User: A phenylalanine on an exposed strand marks this site on Flavobacterium acetolactate synthase.

Target: MQQEFTITLFSEKQEGLITKVALILTRRKININNFSVVFCKTVNLYRFTITLIETEAAVQNVVCQMEKIIEVFKCYLQTEVELLTHQILLLKLSNSDEKENQIASFINAFPVIKETDYCVYTSKTHKQIIQQLASKITKSEATNSF

Starting minibinder: MKVRLKIYLGPDGSSSSIFVDVEVEISLEEAIQLAKIFKKHSGAKATLTILSPDGVEEYEFDVD

The predicted pose of the binder on its target:
Amino acid sequence: MQQEFTITLFSEKQEGLITKVALILTRRKININNFSVVFCKTVNLYRFTITLIETEAAVQNVVCQMEKIIEVFKCYLQTEVELLTHQILLLKLSNSDEKENQIASFINAFPVIKETDYCVYTSKTHKQIIQQLASKITKSEATNSF
Amino acid sequence: MKVRLKIYLGPDGSSSSIFVDVEVEISLEEAIQLAKIFKKHSGAKATLTILSPDGVEEYEFDVD
């Protein structure tokens, strides 16, 4: 059954990467509604947001191929319901703050950038949990695919 | 030359529409390549918008 999906993809900056991602989609003849790329300045990475109408099986195959790209850190898939109930986050957390490390573990955050004094994580988390943590999080960027 | 790319693939009465918005600076060569890829994919006429850091320049071309 075809339905609307949103892919959120985080990658490093690299010439030709945008074309590579586009070719994966177009060679598979994916029904694309939107293809967007922004630069997340505070963490120096690309964020792709791609809206498409396909079967779950076809989209899972696309996600699998996207994650094989060495420059791609993480690829998320969201249904229409998940867009209403979940948010995708980029969190810049201090390496020295134990409380922030506990938060990253609690939301199953995925590390995408590691520096000496901070780490950048990404997570797909239920909005209710984010609301509970909002006063306790220092964040560099909060991204909602929609 | 570095540009930002917007592509509006709007068919003349078709229900298929693709919006491409590359808000990062890429080479003009990659911008043209992306326009060709998405035009071939959709079969629609493409309007390519090329943005400099200081302004908006819009080009329309037929990409086969």
């Amino acid at each position: 059954m075809q339905q609307e999906f949103t892919i959120t993809l985080f990658s490093e900056k690299q010439e030709g990467l945008i074309t590579k991602v586009a070719l994966i989609l177009t060679r598979r003849k994916i029904n694309i509604n939107n293809f967007s790329v922004v630069f997340c300045k505070t963490v120096n990475l690309y964020r792709f947001t791609i809206t498409l109408i396909e079967t779950e099986a076809a989209v899972q195959n696309v996600v699998c191929q996207m994650e094989k790209i060495i420059e791609v850190f993480k690829c998320y898939l969201q249904t229409e319901v998940e867009l209403l109930t979940h948010q995708i986050l980029l969190l810049k957390l201090s390496n020295s703050d134990e409380k922030e490390n506990q938060i990253a573990s609690f939301i199953n955050a995925f590390p995408v950038i590691k520096e000496t004094d901070y780490c950048v994580y990404t997570s797909k988390t239920h909005k209710q949990i984010i609301q509970q943590l909002a006063s306790k999080i220092t964040k560099s960027e909060a991204t909602n695919s929609f | 030359m570095k540009v930002r790319l917007k592509i509006y693939l709007g068919p003349d009465g078709s229900s298929s529409s693709i919006f491409v918005d590359v808000e990062v600076e890429i080479s003009l060569e990659e911008a043209i390549q992306l326009a060709k890829i998405f035009k071939k994919h959709s079969g629609a006429k493409a309007t390519l918008t090329i943005l400099s850091p200081d302004g908006v320049e819009e080009y329309e071309f037929d990409v086969d």

How do they meet?

Model: The binder's second strand pairs with the target's backbone around that residue, Phe35, while its first helix rests against a target helix. All structures and outcomes here are computed, with nothing measured experimentally.

User: What happens if the binder's first round takes aspartate 21 to asparagine and isoleucine 37 to tyrosine?

Model: The design ranks worse. On the strand, Asn21 adds a hydrogen bond to target Ser36; on the helix, Tyr37 trades target Thr26 for Thr19. The ring may fit poorly, but neither mutation is isolated.

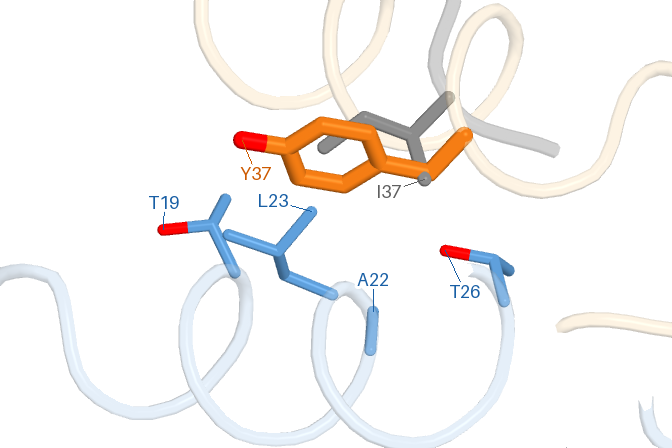
Isoleucine 37 to tyrosine near target Thr19 and Thr26, with the old side chain gray, the new orange and target residues blue. Each close-up shows one of several predicted models, with close polar atoms joined by dashes; the discussion ignores those that don't recur across predictions.

User: And phenylalanine 19 to asparagine, serine 42 to lysine and proline 53 to aspartate?

Model: Predicted binding hardly changes, so the parent sequence stays. Asn19 preserves the strand pairing and hydrogen-bonds to target Asn34. Lys42 only grazes the target, and loop residue Asp53 makes no lasting contact.

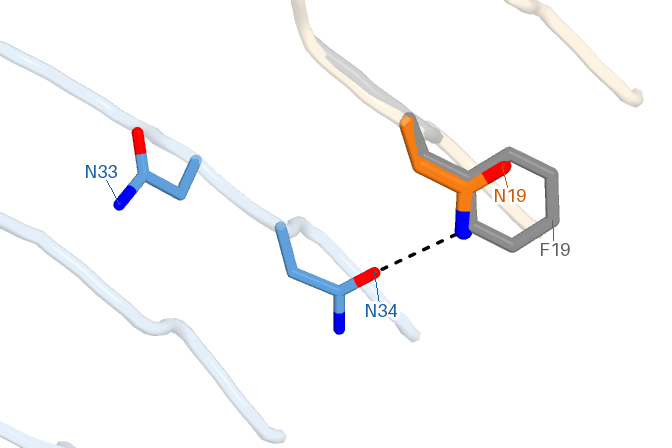
Phenylalanine 19 to asparagine, beside target Asn33 and Asn34.

User: Isoleucine 18 to leucine, with glutamate 23 to aspartate?

Model: These strand mutations are predicted to stabilize the complex, and both carry forward. Leu18 extends its packing from target Ile32 to Asn33 and Asn34, perhaps outweighing the shorter Asp23's lost contact with target Val38.

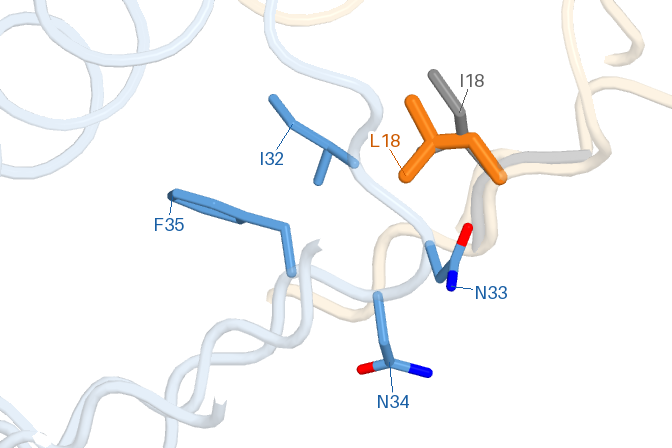
Isoleucine 18 to leucine, beside target Ile32 through Phe35.

User: What about phenylalanine 19 to valine and valine 22 to glutamate?

Model: The modelled interaction gets far weaker. The binder shifts, position 19 loses its backbone bonds to target Asn33 and Phe35, and position 22 leaves target Ile18. A charge probably suits that hydrophobic patch badly, though either mutation could be responsible.

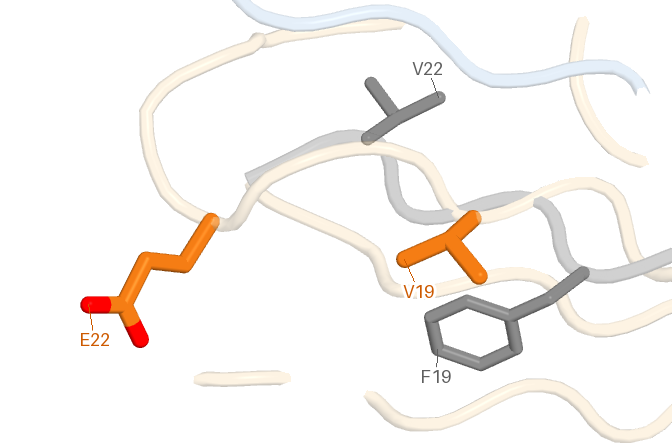
Phenylalanine 19 to valine and valine 22 to glutamate, with the old binder overlaid on the new pose.

User: Phenylalanine 38 to methionine?

Model: That is predicted to diminish binding. The ring reaches from the binder's helix to target Ala22, Thr26 and Phe35, whereas methionine retains only Phe35. A slim, flexible chain apparently bridges the target's helix and strand less well.

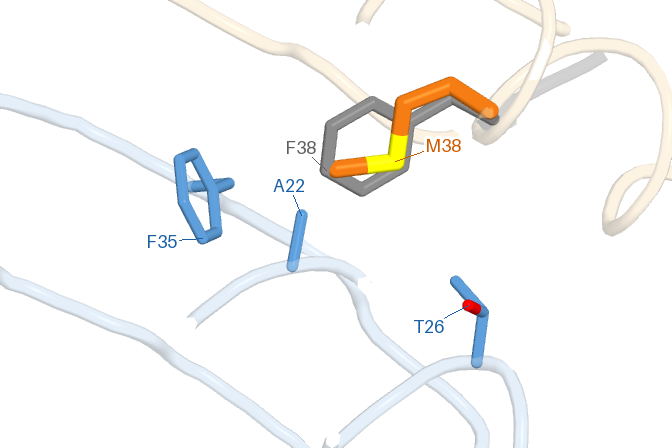
Phenylalanine 38 to methionine, among target Ala22, Thr26 and Phe35.

User: Leucine 18 to alanine, plus phenylalanine 38 to tryptophan?

Model: This pair ranks worse. Trp38 keeps the old ring's partners and adds target Ile32, but binder His41 loses Ile32, and Ala18 loses both Ile32 and Asn34. Extra bulk may not replace the surrounding packing.

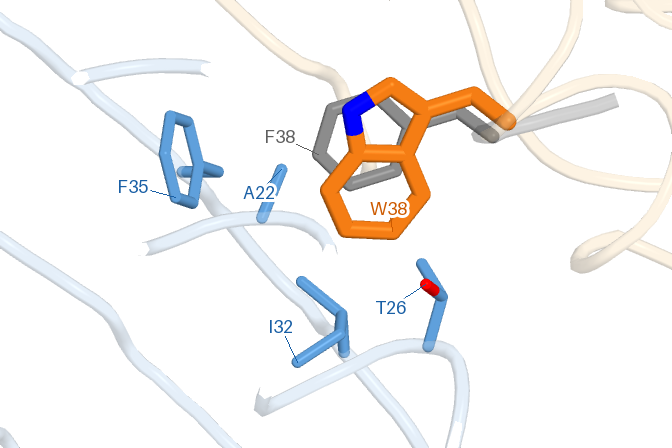
Phenylalanine 38 to tryptophan, among target Ala22, Thr26, Ile32 and Phe35.

User: And phenylalanine 38 to isoleucine?

Model: It is predicted to destabilize the complex greatly. The binder can no longer be placed reliably, suggesting that a shorter, branched side chain cannot fill the ring's space.

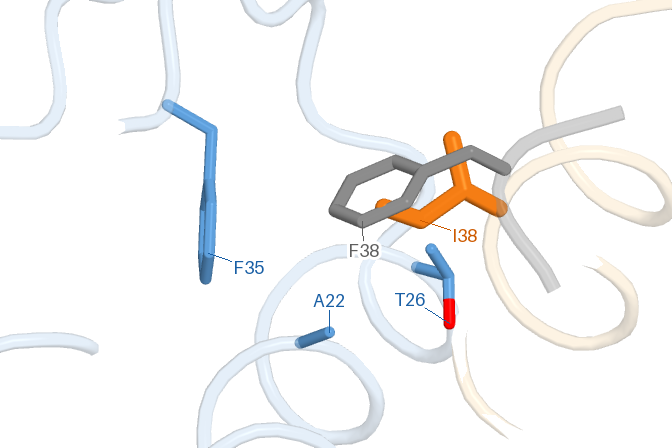
Phenylalanine 38 to isoleucine, with target Ala22, Thr26 and Phe35.

User: How about serine 15 to proline, isoleucine 26 to leucine and serine 42 to lysine?

Model: The modelled interaction gets stronger, and all three join the parent sequence. Two previously idle positions gain hydrogen bonds: the loop backbone at Pro15 to target Asn31 and Asn33, and helix residue Lys42 to target Asn31 and the Ile32 backbone. Position 26 still just brushes target Ile18. Lys42 made no such bonds earlier, so context seems to matter.

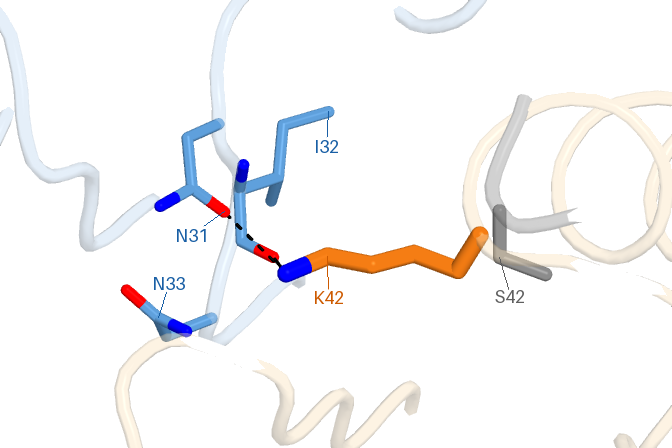
Serine 42 to lysine, near target Asn31, Ile32 and Asn33.

User: Phenylalanine 19 to asparagine, with aspartate 21 to asparagine?

Model: Together they are predicted to diminish binding. Both keep their strand pairing, but binder Pro15 and Ser17 lose hydrogen bonds to target Asn33, a possible indirect cost.

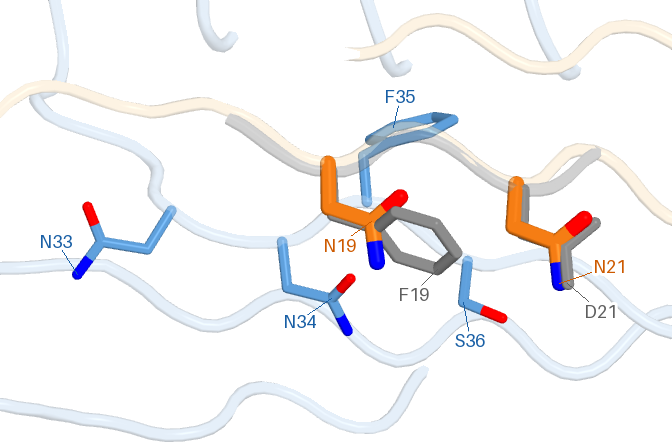
Phenylalanine 19 and aspartate 21, each to asparagine, along target Asn33 through Ser36.

User: Leucine 5 to alanine, with aspartate 21 to asparagine?

Model: This combination ranks better and becomes the parent sequence. Position 5, on the first strand, stays off the interface, Asn21 keeps the same backbone bonds, and binder Val22 actually loses packing. The contacts don't explain the gain.

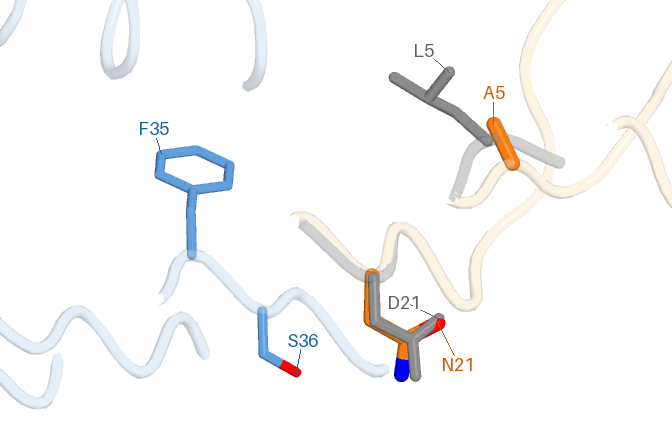
Aspartate 21 to asparagine and leucine 5 to alanine, with target Phe35 and Ser36.

User: What of serine 17 to tyrosine, leucine 18 to threonine and histidine 41 to glycine?

Model: The modelled interaction gets much weaker. His41 lies against target Thr26, Lys29 and Ile32 and bonds to the Ile30 backbone; glycine gives up nearly all of that and may loosen the binder's helix. Thr18 gains a bond to target Ile32 but loses Asn34, while Tyr17 remains peripheral. Their shares of the loss are unresolved.

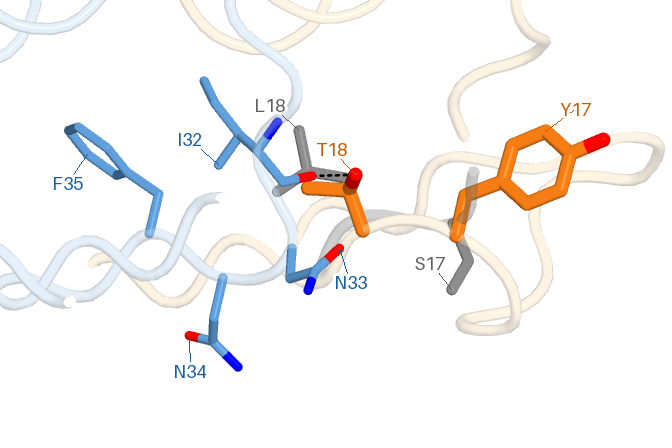
Leucine 18 to threonine and serine 17 to tyrosine, beside target Ile32 through Phe35.

User: Asparagine 21 to phenylalanine, valine 22 to arginine and phenylalanine 38 to glutamine?

Model: This round ranks far worse, with no dependable binding arrangement. Arg22 and Gln38 would bring charge and polarity to largely hydrophobic target surface, a plausible cause, although Phe21 may contribute.

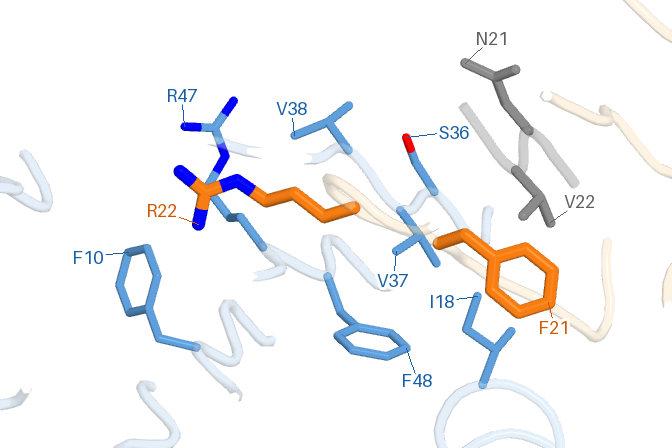
Asparagine 21 to phenylalanine and valine 22 to arginine, overlaid on the earlier pose near target Ile18, Ser36 and Val37.

User: Valine 24 to phenylalanine, with isoleucine 37 to threonine?

Model: They are predicted to destabilize the complex severely. Both keep their partners, with loop residue Phe24 adding target Ile18 and Thr37 adding target Ala22, but binder Glu30 loses its hydrogen bond to target Thr19. Crowding or reduced hydrophobicity might matter; the contacts alone hardly explain so large a drop.

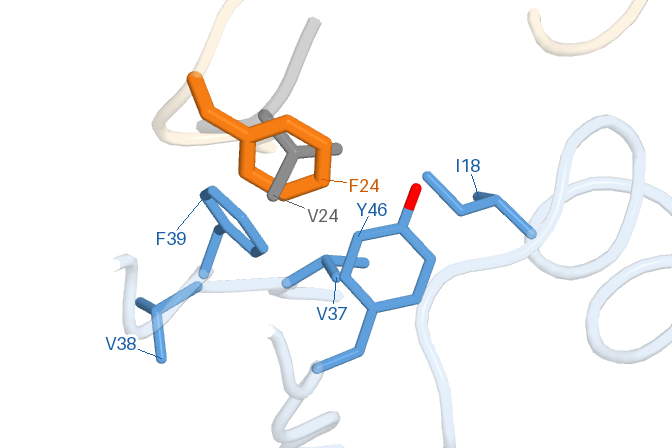
Valine 24 to phenylalanine, among target Ile18, Val37, Phe39 and Tyr46.

User: Valine 22 to leucine?

Model: This mutation is predicted to boost binding and is kept. Valine only skims target Ile18 and Val37, whereas leucine settles against Phe35 and Val37. Binder Asn21 also meets target Ser36, and Asp23 gains a backbone bond to target Phe39. Longer hydrophobic reach seems to seat the strand more fully.

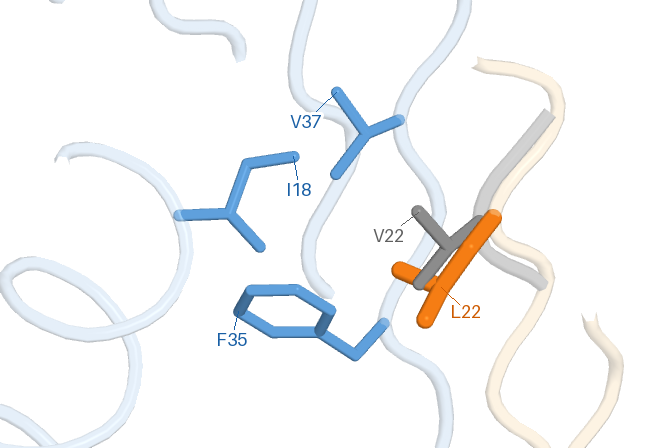
Valine 22 to leucine, among target Ile18, Phe35 and Val37.

User: Phenylalanine 19 to leucine, valine 20 to tyrosine and leucine 34 to serine?

Model: The result ranks far worse. Tyr20 still meets target Phe35, but Leu19 loses the backbone bond to target Asn33, and binder Leu18 loses its packing. Small, polar Ser34 nearly lets go of target Ile18 and Thr19. Both strand and helix probably suffer.

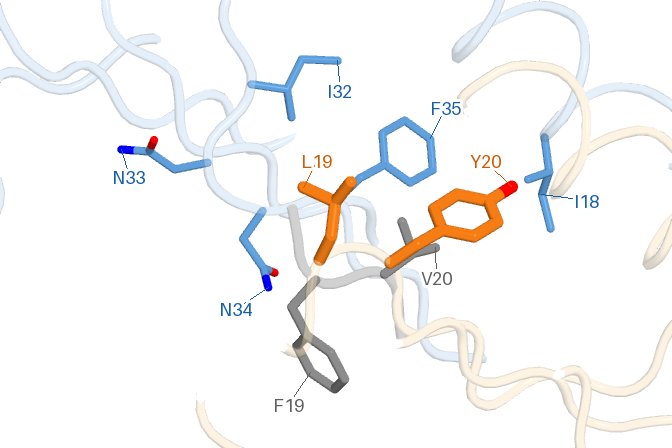
Phenylalanine 19 to leucine and valine 20 to tyrosine, near target Ile32, Asn33 and Phe35.

User: Leucine 9 to valine, phenylalanine 19 to asparagine and glutamine 33 to leucine?

Model: The ranking is about level, leaving the parent sequence unchanged. Val9 makes no lasting contact, and Asn19 preserves its pairing. Leu33 moves into fuller contact with target Thr19, perhaps offset by binder Asp23 losing its bond to target Phe39.

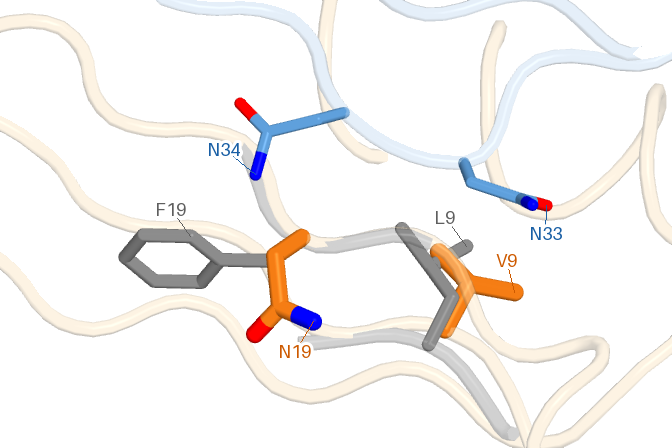
Phenylalanine 19 to asparagine and leucine 9 to valine, with target Asn33 and Asn34.

User: Aspartate 23 to tryptophan?

Model: The modelled interaction gets weaker. Trp23 keeps the backbone bonds to target Val37 and Phe39 and the contact with Val38. Distant binder Lys42 loses its bond to target Asn31, but nothing local explains the decline.

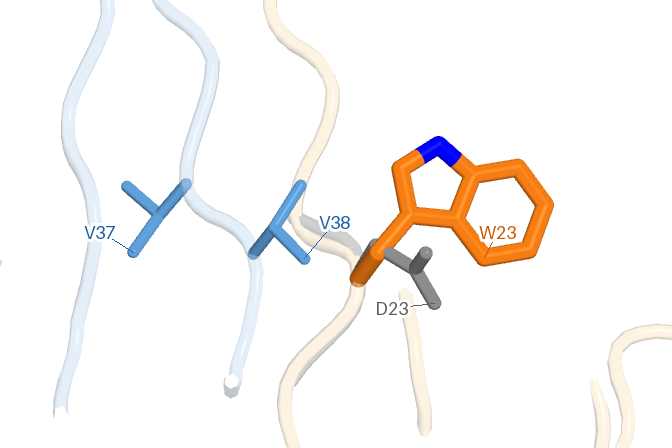
Aspartate 23 to tryptophan, beside target Val37 and Val38.

User: Which design comes out best?

Model: The one from the valine 22 to leucine round, which ranks far better than the start and has a confidently predicted interface. It carries Ala5, Pro15, Leu18, Asn21, Leu22, Asp23, Leu26 and Lys42.

Its sequence: MKVRAKIYLGPDGSPSSLFVNLDVELSLEEAIQLAKIFKKHKGAKATLTILSPDGVEEYEFDVD

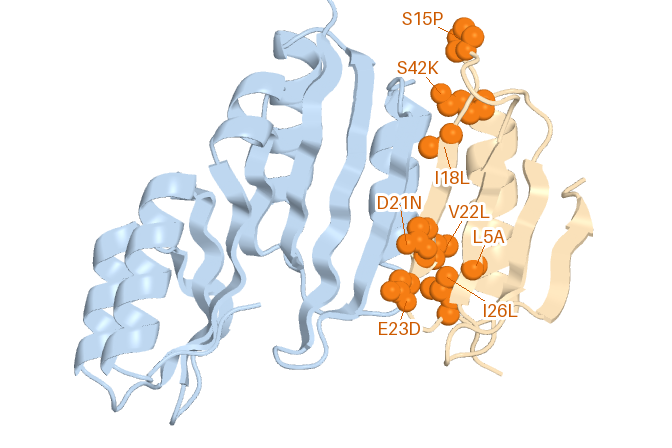
The final complex, with the target pale blue, the binder pale orange and changed side chains as orange spheres.

User: So what does this target want?

Model: The predictions favor a binder strand whose positions 19, 21 and 23 pair with the target backbone from Asn33 to Phe39, with hydrophobic Leu18, Val20, Leu22 and Val24 packing alongside. On the binder's helix, they favor aliphatic Leu34 and Ile37, Phe38 bridging the target's helix and strand, and His41 and Lys42 hydrogen-bonding to the target loop.

Single mutations give the clearest support to Leu22 and Phe38, and argue against tryptophan at 23. Combined mutations suggest, less certainly, avoiding charge at 22, large rings at 24 or 37, and small side chains at 18, 34 or 41.